Designing a minibinder for a bacterial SET domain protein

The target is a bacterial SET domain-containing protein.

Target sequence: MLVVKTKIKEINGKGIGLIADQEIKKGQPTWVFNSVIDIKVNKKDIPKFAKEFFETYAVDIGKDYVYLNIDNARFKNHSNNPNTKSLGLYKDNIATRDIHVGEEITIDYNEIDVNGVDFNTEN

Starting binder sequence: GASYSIEGDELRFRDLDGEVHRIPKSWAEPPDELSDESLDLRARVLRKVIFEVEQNHDALEILSEIAQAIQLARRQ

Predicted complex (target, then binder):
């Protein structure tokens, strides 16, 4: 879940995006994995009515588990030149540069999806 | 299906089971003293409604703030 102030905004051609509502310094934590509200669930236990929602917003975290942000973190969009990164599987996200109020907060989806991310952390 | 409205000091939400939830906007402020059981109840209500919220930005902002308030209250 997010640990910085944000807003959501319609972004032309991208749908809803996540916007910084405070100054964020390079290296500052922006999102935490170990939250009390977010959902970590096995894919087989996803209710039928929620399957499309999980397909849209949930992150694959391996071993048939997915993670769903309950807050607006789920609106964080992909960028090939993101301003945040994951510190690894089951780890927090940090800002990779200063992020100013009004800037979109982005991440590389291939970095956080087990299908597109090498979770070998020794690189 | 599911529907919601913003009415004064609360969100009103009808879930897919037809139940109406009244979610006070005051839940977005971290409570001074609230039991873990009461925070769990709020988290359950939030998790129940989040799948069915239309793209109303004001409702999404309020629900996100409520999630963060629960997290903050639990970390104290």
């Amino acid at each position: 879940m997010l640990v910085v102030k944000t807003k959501i905004k319609e972004i032309n051609g991208k749908g809803i995006g996540l916007i910084a509502d405070q100054e964020i310094k390079k290296g500052q934590p922006t999102w935490v994995f170990n939250s009390v509200i977010d959902i970590k669930v096995n894919k087989k236990d996803i209710p039928k009515f929620a399957k499309e929602f999980f397909e849209t917003y949930a992150v694959d975290i391996g071993k048939d588990y997915v993670y769903l942000n309950i807050d607006n973190a789920r609106f964080k969009n992909h960028s090939n030149n993101p301003n945040t990164k994951s510190l690894g599987l089951y780890k927090d996200n940090i800002a990779t540069r200063d992020i100013h109020v009004g800037e979109e907060i982005t991440i590389d989806y291939n970095e956080i999806d087990v299908n597109g991310v090498d979770f070998n952390t020794e690189n | 299906g599911a529907s919601y409205s913003i009415e004064g000091d609360e969100l009103r939400f009808r879930d897919l089971d037809g139940e109406v939830h009244r979610i006070p906007k005051s839940w977005a402020e971290p409570p001074d003293e609230l039991s873990d059981e009461s925070l769990d109840l709020r988290a359950r209500v939030l998790r129940k409604v989040i799948f069915e919220v239309e793209q109303n930005h004001d409702a999404l902002e309020i629900l996100s703030e409520i999630a963060q308030a629960i997290q903050l209250a639990r970390r104290q």

All structures and binding effects described here come from computation, and none has been measured.

1. Q: What is the verdict on the binder replacements L60F and S64A? A: Strongly detrimental, by prediction, so the starting design remains the running best. There, both residues sit on the second helix. L60 packs against the target's I8 and F75, S64 rests against its D71 and N72, and each hydrogen-bonds with N72 through backbone atoms. The variant has no reliable modelled pose. Phenylalanine may be too bulky at 60, but the two effects cannot be separated.

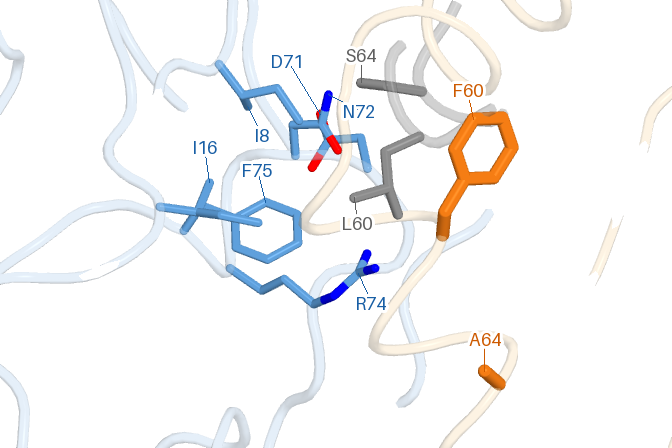
L60F and S64A overlaid on the earlier pose near target I8, N72 and F75, with old side chains gray, new ones orange and target residues blue. These views use one predicted model apiece and draw its polar contacts as dashes; the discussion ignores those that don't recur across predictions.

2. Q: Would a binder with A43G, E61R and S64N bind better or worse than the running best? A: Far worse, the prediction says, with no convincing placement on the target. Binder A43 only grazes target I37, but E61 lies against the target's K7 and I8 and hydrogen-bonds to the I8 backbone and N72. Arginine reverses the charge beside that lysine, asparagine enlarges position 64, and glycine can loosen the first helix. Any of these could contribute.

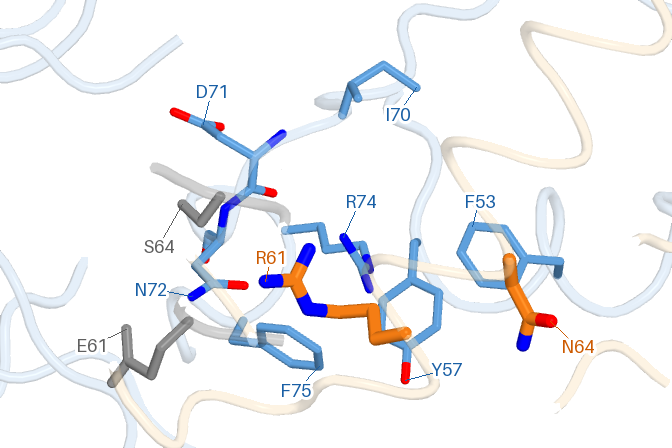
E61R and S64N overlaid on the earlier pose, with target D71, N72 and R74.

3. Q: What happens to binding in the H57A variant? A: It is predicted to fall sharply. Binder H57, early in the second helix, lays its ring against the target's I8 and I16. With alanine there, no dependable complex emerges. Because this replacement comes alone, it suggests that the starting design relies on covering those isoleucines, which a methyl group probably cannot reach.

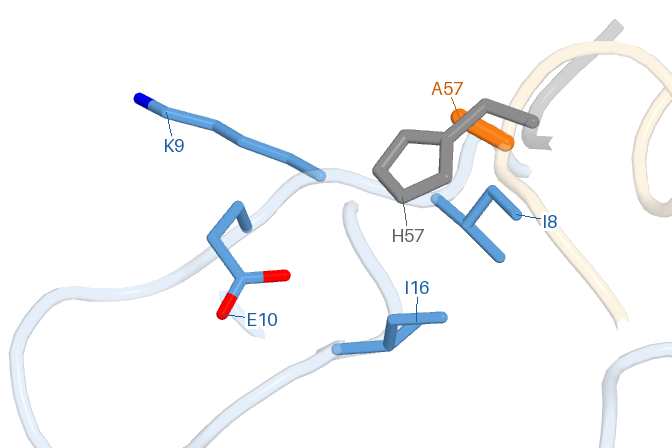
H57A overlaid on the earlier pose, with target I8 and I16.

4. Q: Were the binder to carry E7R, I50Q and Q71F, how would it fare against the running best? A: Much worse, according to the model, which cannot settle on a pose. Binder E7, on the first strand, has no lasting target contact. I50, on the first helix, packs against target R74, while Q71 touches target M1 and S35 and hydrogen-bonds to the V36 backbone. Phenylalanine cannot make that side-chain bond and glutamine makes position 50 polar, though neither is tested alone here.

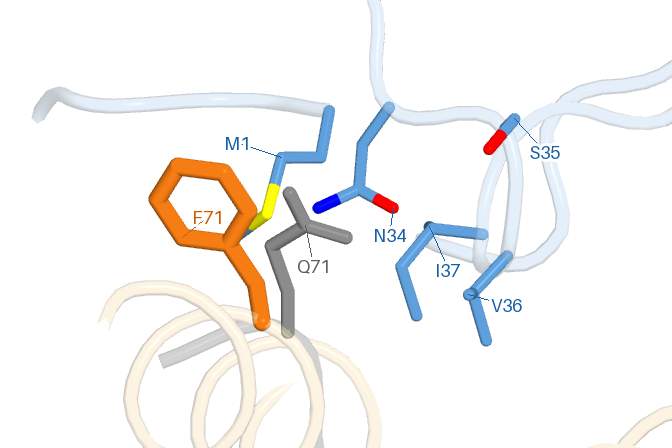
Q71F, with target M1, S35 and V36.

5. Q: True or false: I50Y strengthens binding to the target. A: False; predicted binding gets much weaker. Binder I50 sits against target R74, whose side chain offers a hydrocarbon stretch beneath its charged tip. Tyrosine can often pair with arginine, yet this variant has no trustworthy pose. The space probably suits a compact, branched side chain better than a large ring.

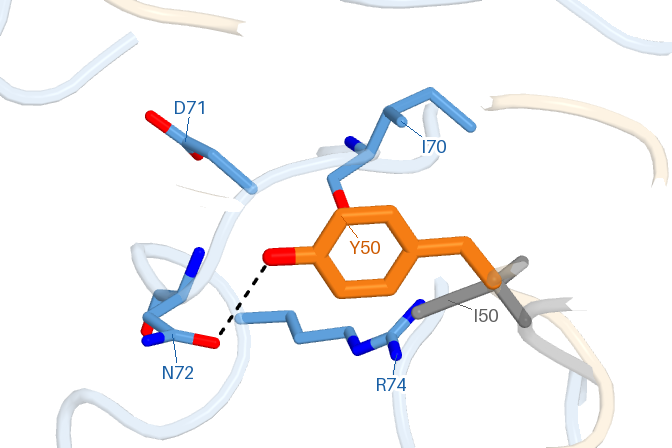
I50Y, with target I70, D71, N72 and R74.

6. Q: What is the verdict on L46M, F51L and A67N? A: Heavily detrimental in the prediction, leaving the binding mode uncertain. In the running best, L46 touches target I70, A67 touches target D71, and F51 nestles among the target's F49, A50, F53, F54 and L68. Leucine would fill less of that aromatic-rich hydrophobic patch. That is a plausible cost, although the other replacements may share the blame.

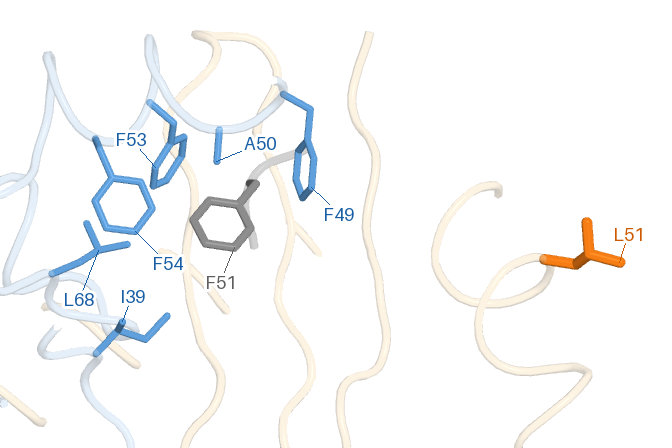
F51L overlaid on the earlier pose, with target F49, A50, F53, F54 and L68.

7. Q: Does a binder with I50E, L60V and R74S bind better or worse than the running best? A: Far worse, as computed, and no clear pose remains. Glutamate at 50 might seem a partner for target R74, but it gives up a hydrophobic side chain. Valine shortens the reach of position 60 toward target I8 and F75, and serine trims the binder's own R74, which rests on target V36. The loss cannot be assigned to any one of them.

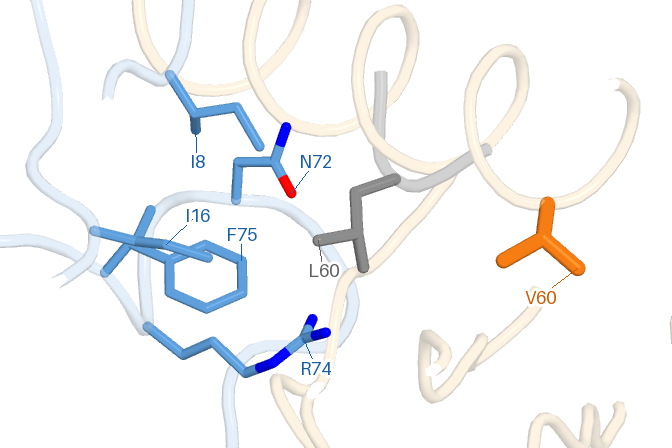
L60V overlaid on the earlier pose, with target I8, I16 and F75.

8. Q: What happens to binding with L16I, E61R and S64K? A: It is expected to drop steeply, with no credible complex modelled. Binder L16 is a loop residue without a steady target contact, so suspicion falls on the second helix. As in design 2, position 61 loses its acid beside target K7, and position 64 grows next to target D71 and N72. Lysine could in principle pair with D71, but crowding or added positive charge may outweigh that.

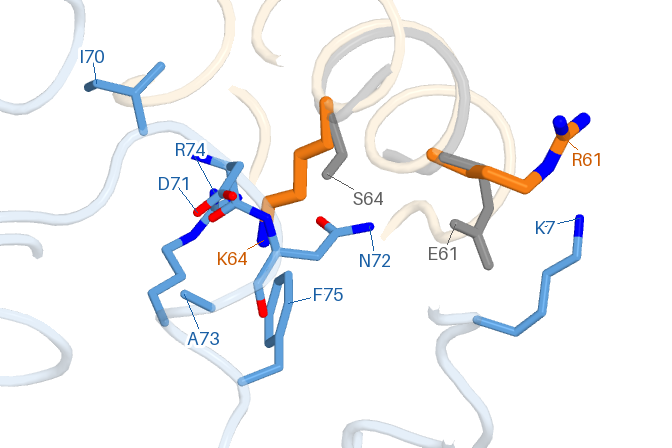
S64K and E61R overlaid on the earlier pose, with target K7, D71 and N72.

9. Q: Were the binder to carry L46K and I50H, how would it compare with the running best? A: It would likely be far worse, and the model finds no firm placement. Binder L46 and I50 lie a turn apart on the first helix, against target I70 and R74 respectively. Making both more polar probably weakens a hydrophobic face, and lysine also brings positive charge toward a region that already holds an arginine.

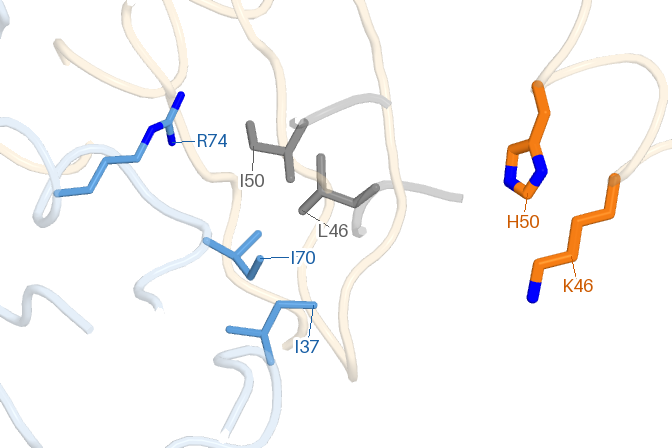
I50H and L46K, with target I37, I70 and R74.

10. Q: True or false: Q55E, S64A and A67F together strengthen binding. A: True, predicted binding improves, and this design becomes the running best. Where binder A67 touched only target D71, F67 also covers target I70. A64 now packs against target I8 and keeps a backbone hydrogen bond with N72. Loop position 55 has no steady contact before or after. The pose also shifts. Binder L39 gains target I37, I50 gains F53, and Q68 bonds to the T6 backbone, while binder L46 leaves I70 and R47 leaves I37. Extra hydrophobic burial may explain the gain, but no replacement earns sole credit. S64A also appeared in design 1, so its company evidently matters.

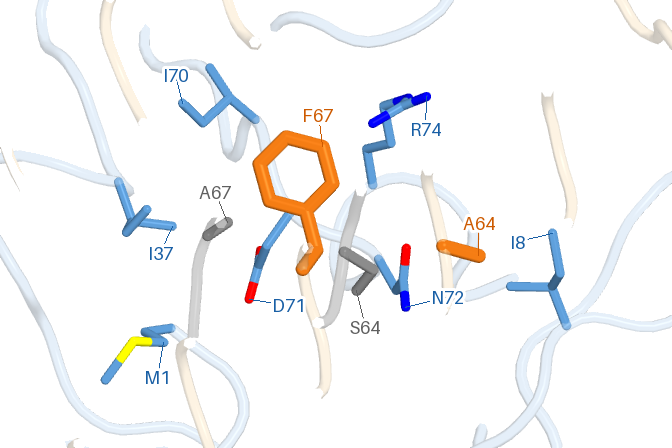
A67F and S64A, with target I8, I70, D71 and N72.

11. Q: What is the verdict on I50M, F67L and Q68S? A: Strongly detrimental, as modelled, with no reliable pose. In the running best, binder I50 packs against target F53 and I70, F67 against I70 and D71, and Q68 hydrogen-bonds to the target's T6 backbone. Methionine and leucine preserve hydrophobicity but change shape, and serine is probably too short for that bond. The three effects remain entangled.

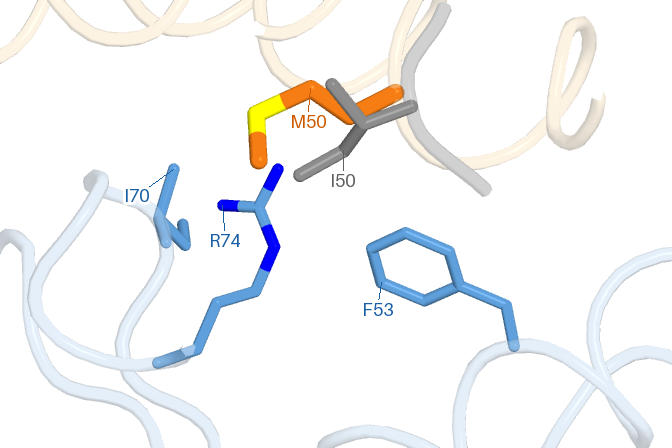
I50M, with target F53, I70 and R74.

12. Q: Would the R47N variant bind better or worse than the running best? A: Much worse, the calculation indicates, and its position on the target is unresolved. Binder R47, on the first helix, packs against target I70, presumably through its methylene groups. Asparagine has a shorter hydrocarbon stem and is less comfortable in a helix. Either feature could explain the loss, so this need not mean that a positive charge is required.

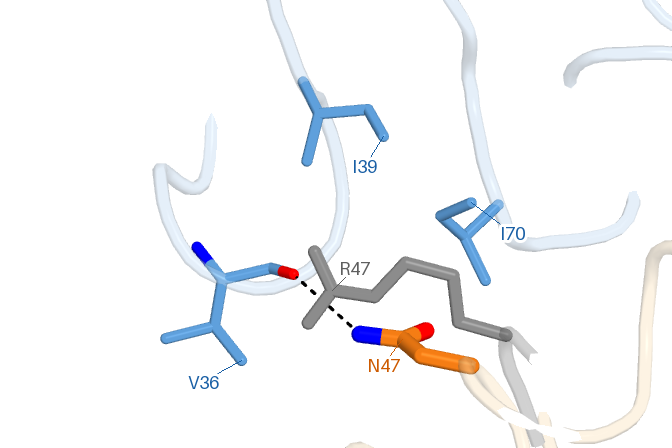
R47N, with target V36, I39 and I70.

13. Q: What happens to binding in the F67M variant? A: It likely falls a long way, as the model no longer yields a convincing complex. Binder F67 covers target I70 and D71 with a broad, rigid ring. Methionine is also hydrophobic, but narrower and more flexible. This lone replacement suggests that the ring's shape matters, which fits the decline seen when design 11 included leucine here.

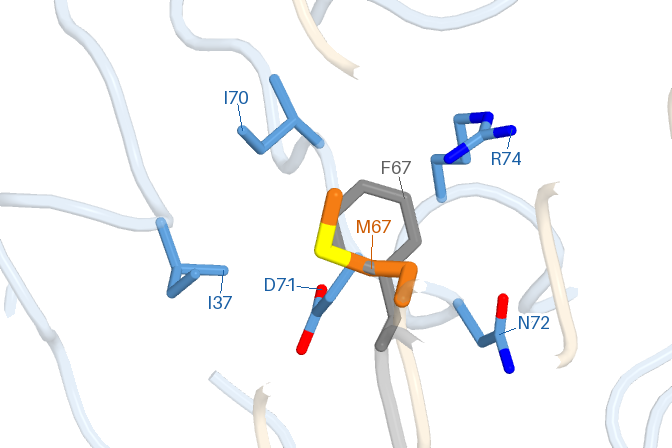
F67M, with target I70, D71 and R74.

14. Q: Were the binder to carry I50V and E52S, how would it fare? A: Likely on par with the running best, which stays unchanged. V50 keeps isoleucine's contact with target F53 but loses I70, and S52 gives up the contact E52 made with target F49. Meanwhile, binder R47 picks up target I39 and H57 picks up I16, perhaps compensating. Valine shares isoleucine's branching near the backbone, which may be why it is tolerated.

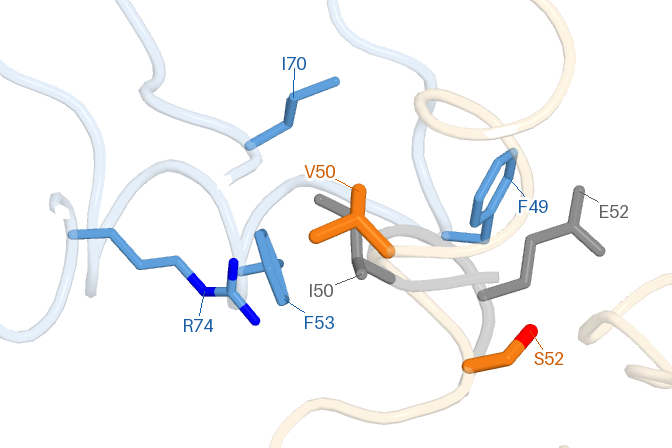
I50V and E52S, with target F49, F53 and I70.

15. Q: True or false: R75Y strengthens binding. A: True, by prediction, and the variant becomes the running best. Binder R75, at the end of the second helix, holds its positive charge close to target K5. Tyrosine removes that pairing and packs against target M1 and V3. Binder E61 also gains a contact with target I8, and binder I70 with M1. The benefit probably combines less repulsion with better coverage of the target's hydrophobic N-terminus.

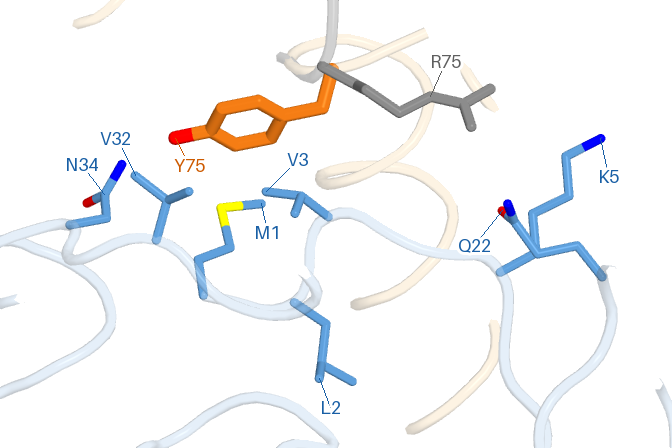
R75Y, with target M1, V3 and K5.

16. Q: What is the verdict on R47Q and R74L? A: Beneficial in the prediction, so both are carried into the running best. Binder R74 had no steady contact, whereas L74 packs against target M1. Q47 retains arginine's contact with target I70 but not I39, and its extra methylene may explain why it is tolerated where asparagine was not. Elsewhere, binder L39 loses target I37 and F51 loses F49. The new leucine contact is a plausible source of the gain, but is not isolated.

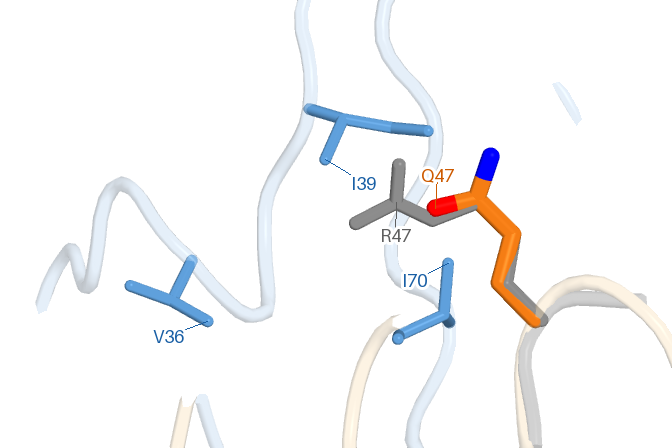
R47Q, with target V36, I39 and I70.

17. Q: Does a binder with F51L and Q76F bind better or worse than the running best? A: Far worse, as predicted, so neither is kept. Binder F51 packs against target A50, F53, F54 and L68, while L51 reaches only the two phenylalanines. At the binder's tail, F76 merely brushes target V3, where Q76 had no steady contact. Binder L16 gains target F49, and D40 and R44 gain V36, but L39 loses V36, and Q71 loses V3 and its bond to the V4 backbone. An underfilled patch at 51 would fit design 6 too, although F51L is never tested alone.

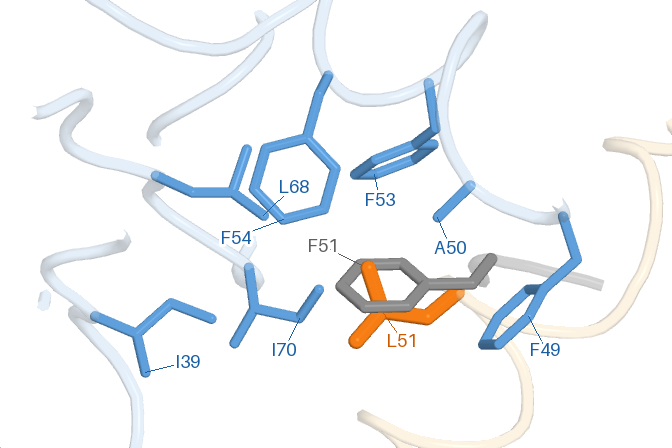
F51L, with target A50, F53, F54 and L68.

The best overall is design 16, carrying R47Q, Q55E, S64A, A67F, R74L and R75Y. It is predicted to bind far better than the starting design, with a confidently modelled interface.

Final binder sequence: GASYSIEGDELRFRDLDGEVHRIPKSWAEPPDELSDESLDLRARVLQKVIFEVEENHDALEILAEIFQAIQLALYQ

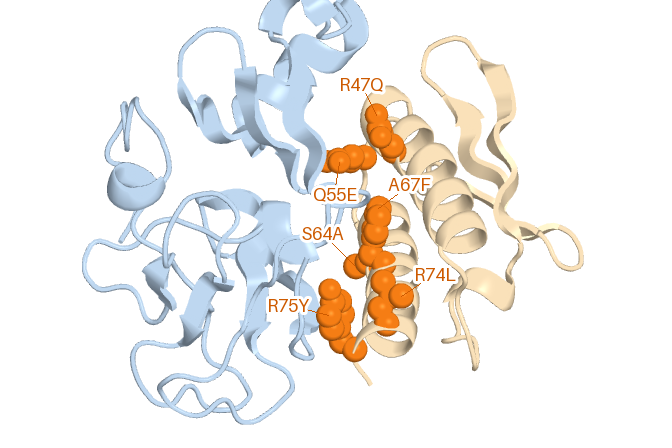
The whole final complex, with the target pale blue, the binder pale orange and side chains that differ from the start as orange spheres.

For this target, the predictions favor two helices presenting well-fitted hydrophobic side chains. On the first, they favor F51 against the target's A50, F53, F54 and L68, compact isoleucine or valine at 50 beside target F53, and a long stem such as glutamine's at 47 against target I70. On the second, they favor small A64 by target I8 and N72, aromatic F67 over target I70 and D71, and L74 and Y75 on the target's N-terminus. Polar support in the final model comes from binder R44, Q68 and Q71 bonding to the target backbone at V36, T6 and V4, and from binder E55 bonding to target Y57.

Single replacements argue against alanine at binder position 57, tyrosine at 50, asparagine at 47, methionine at 67 and arginine at 75, near target K5. Less certainly, since they come only in combinations, the predictions disfavor polar residues at 50, leucine at 51, phenylalanine or valine at 60, arginine at 61 and larger side chains at 64.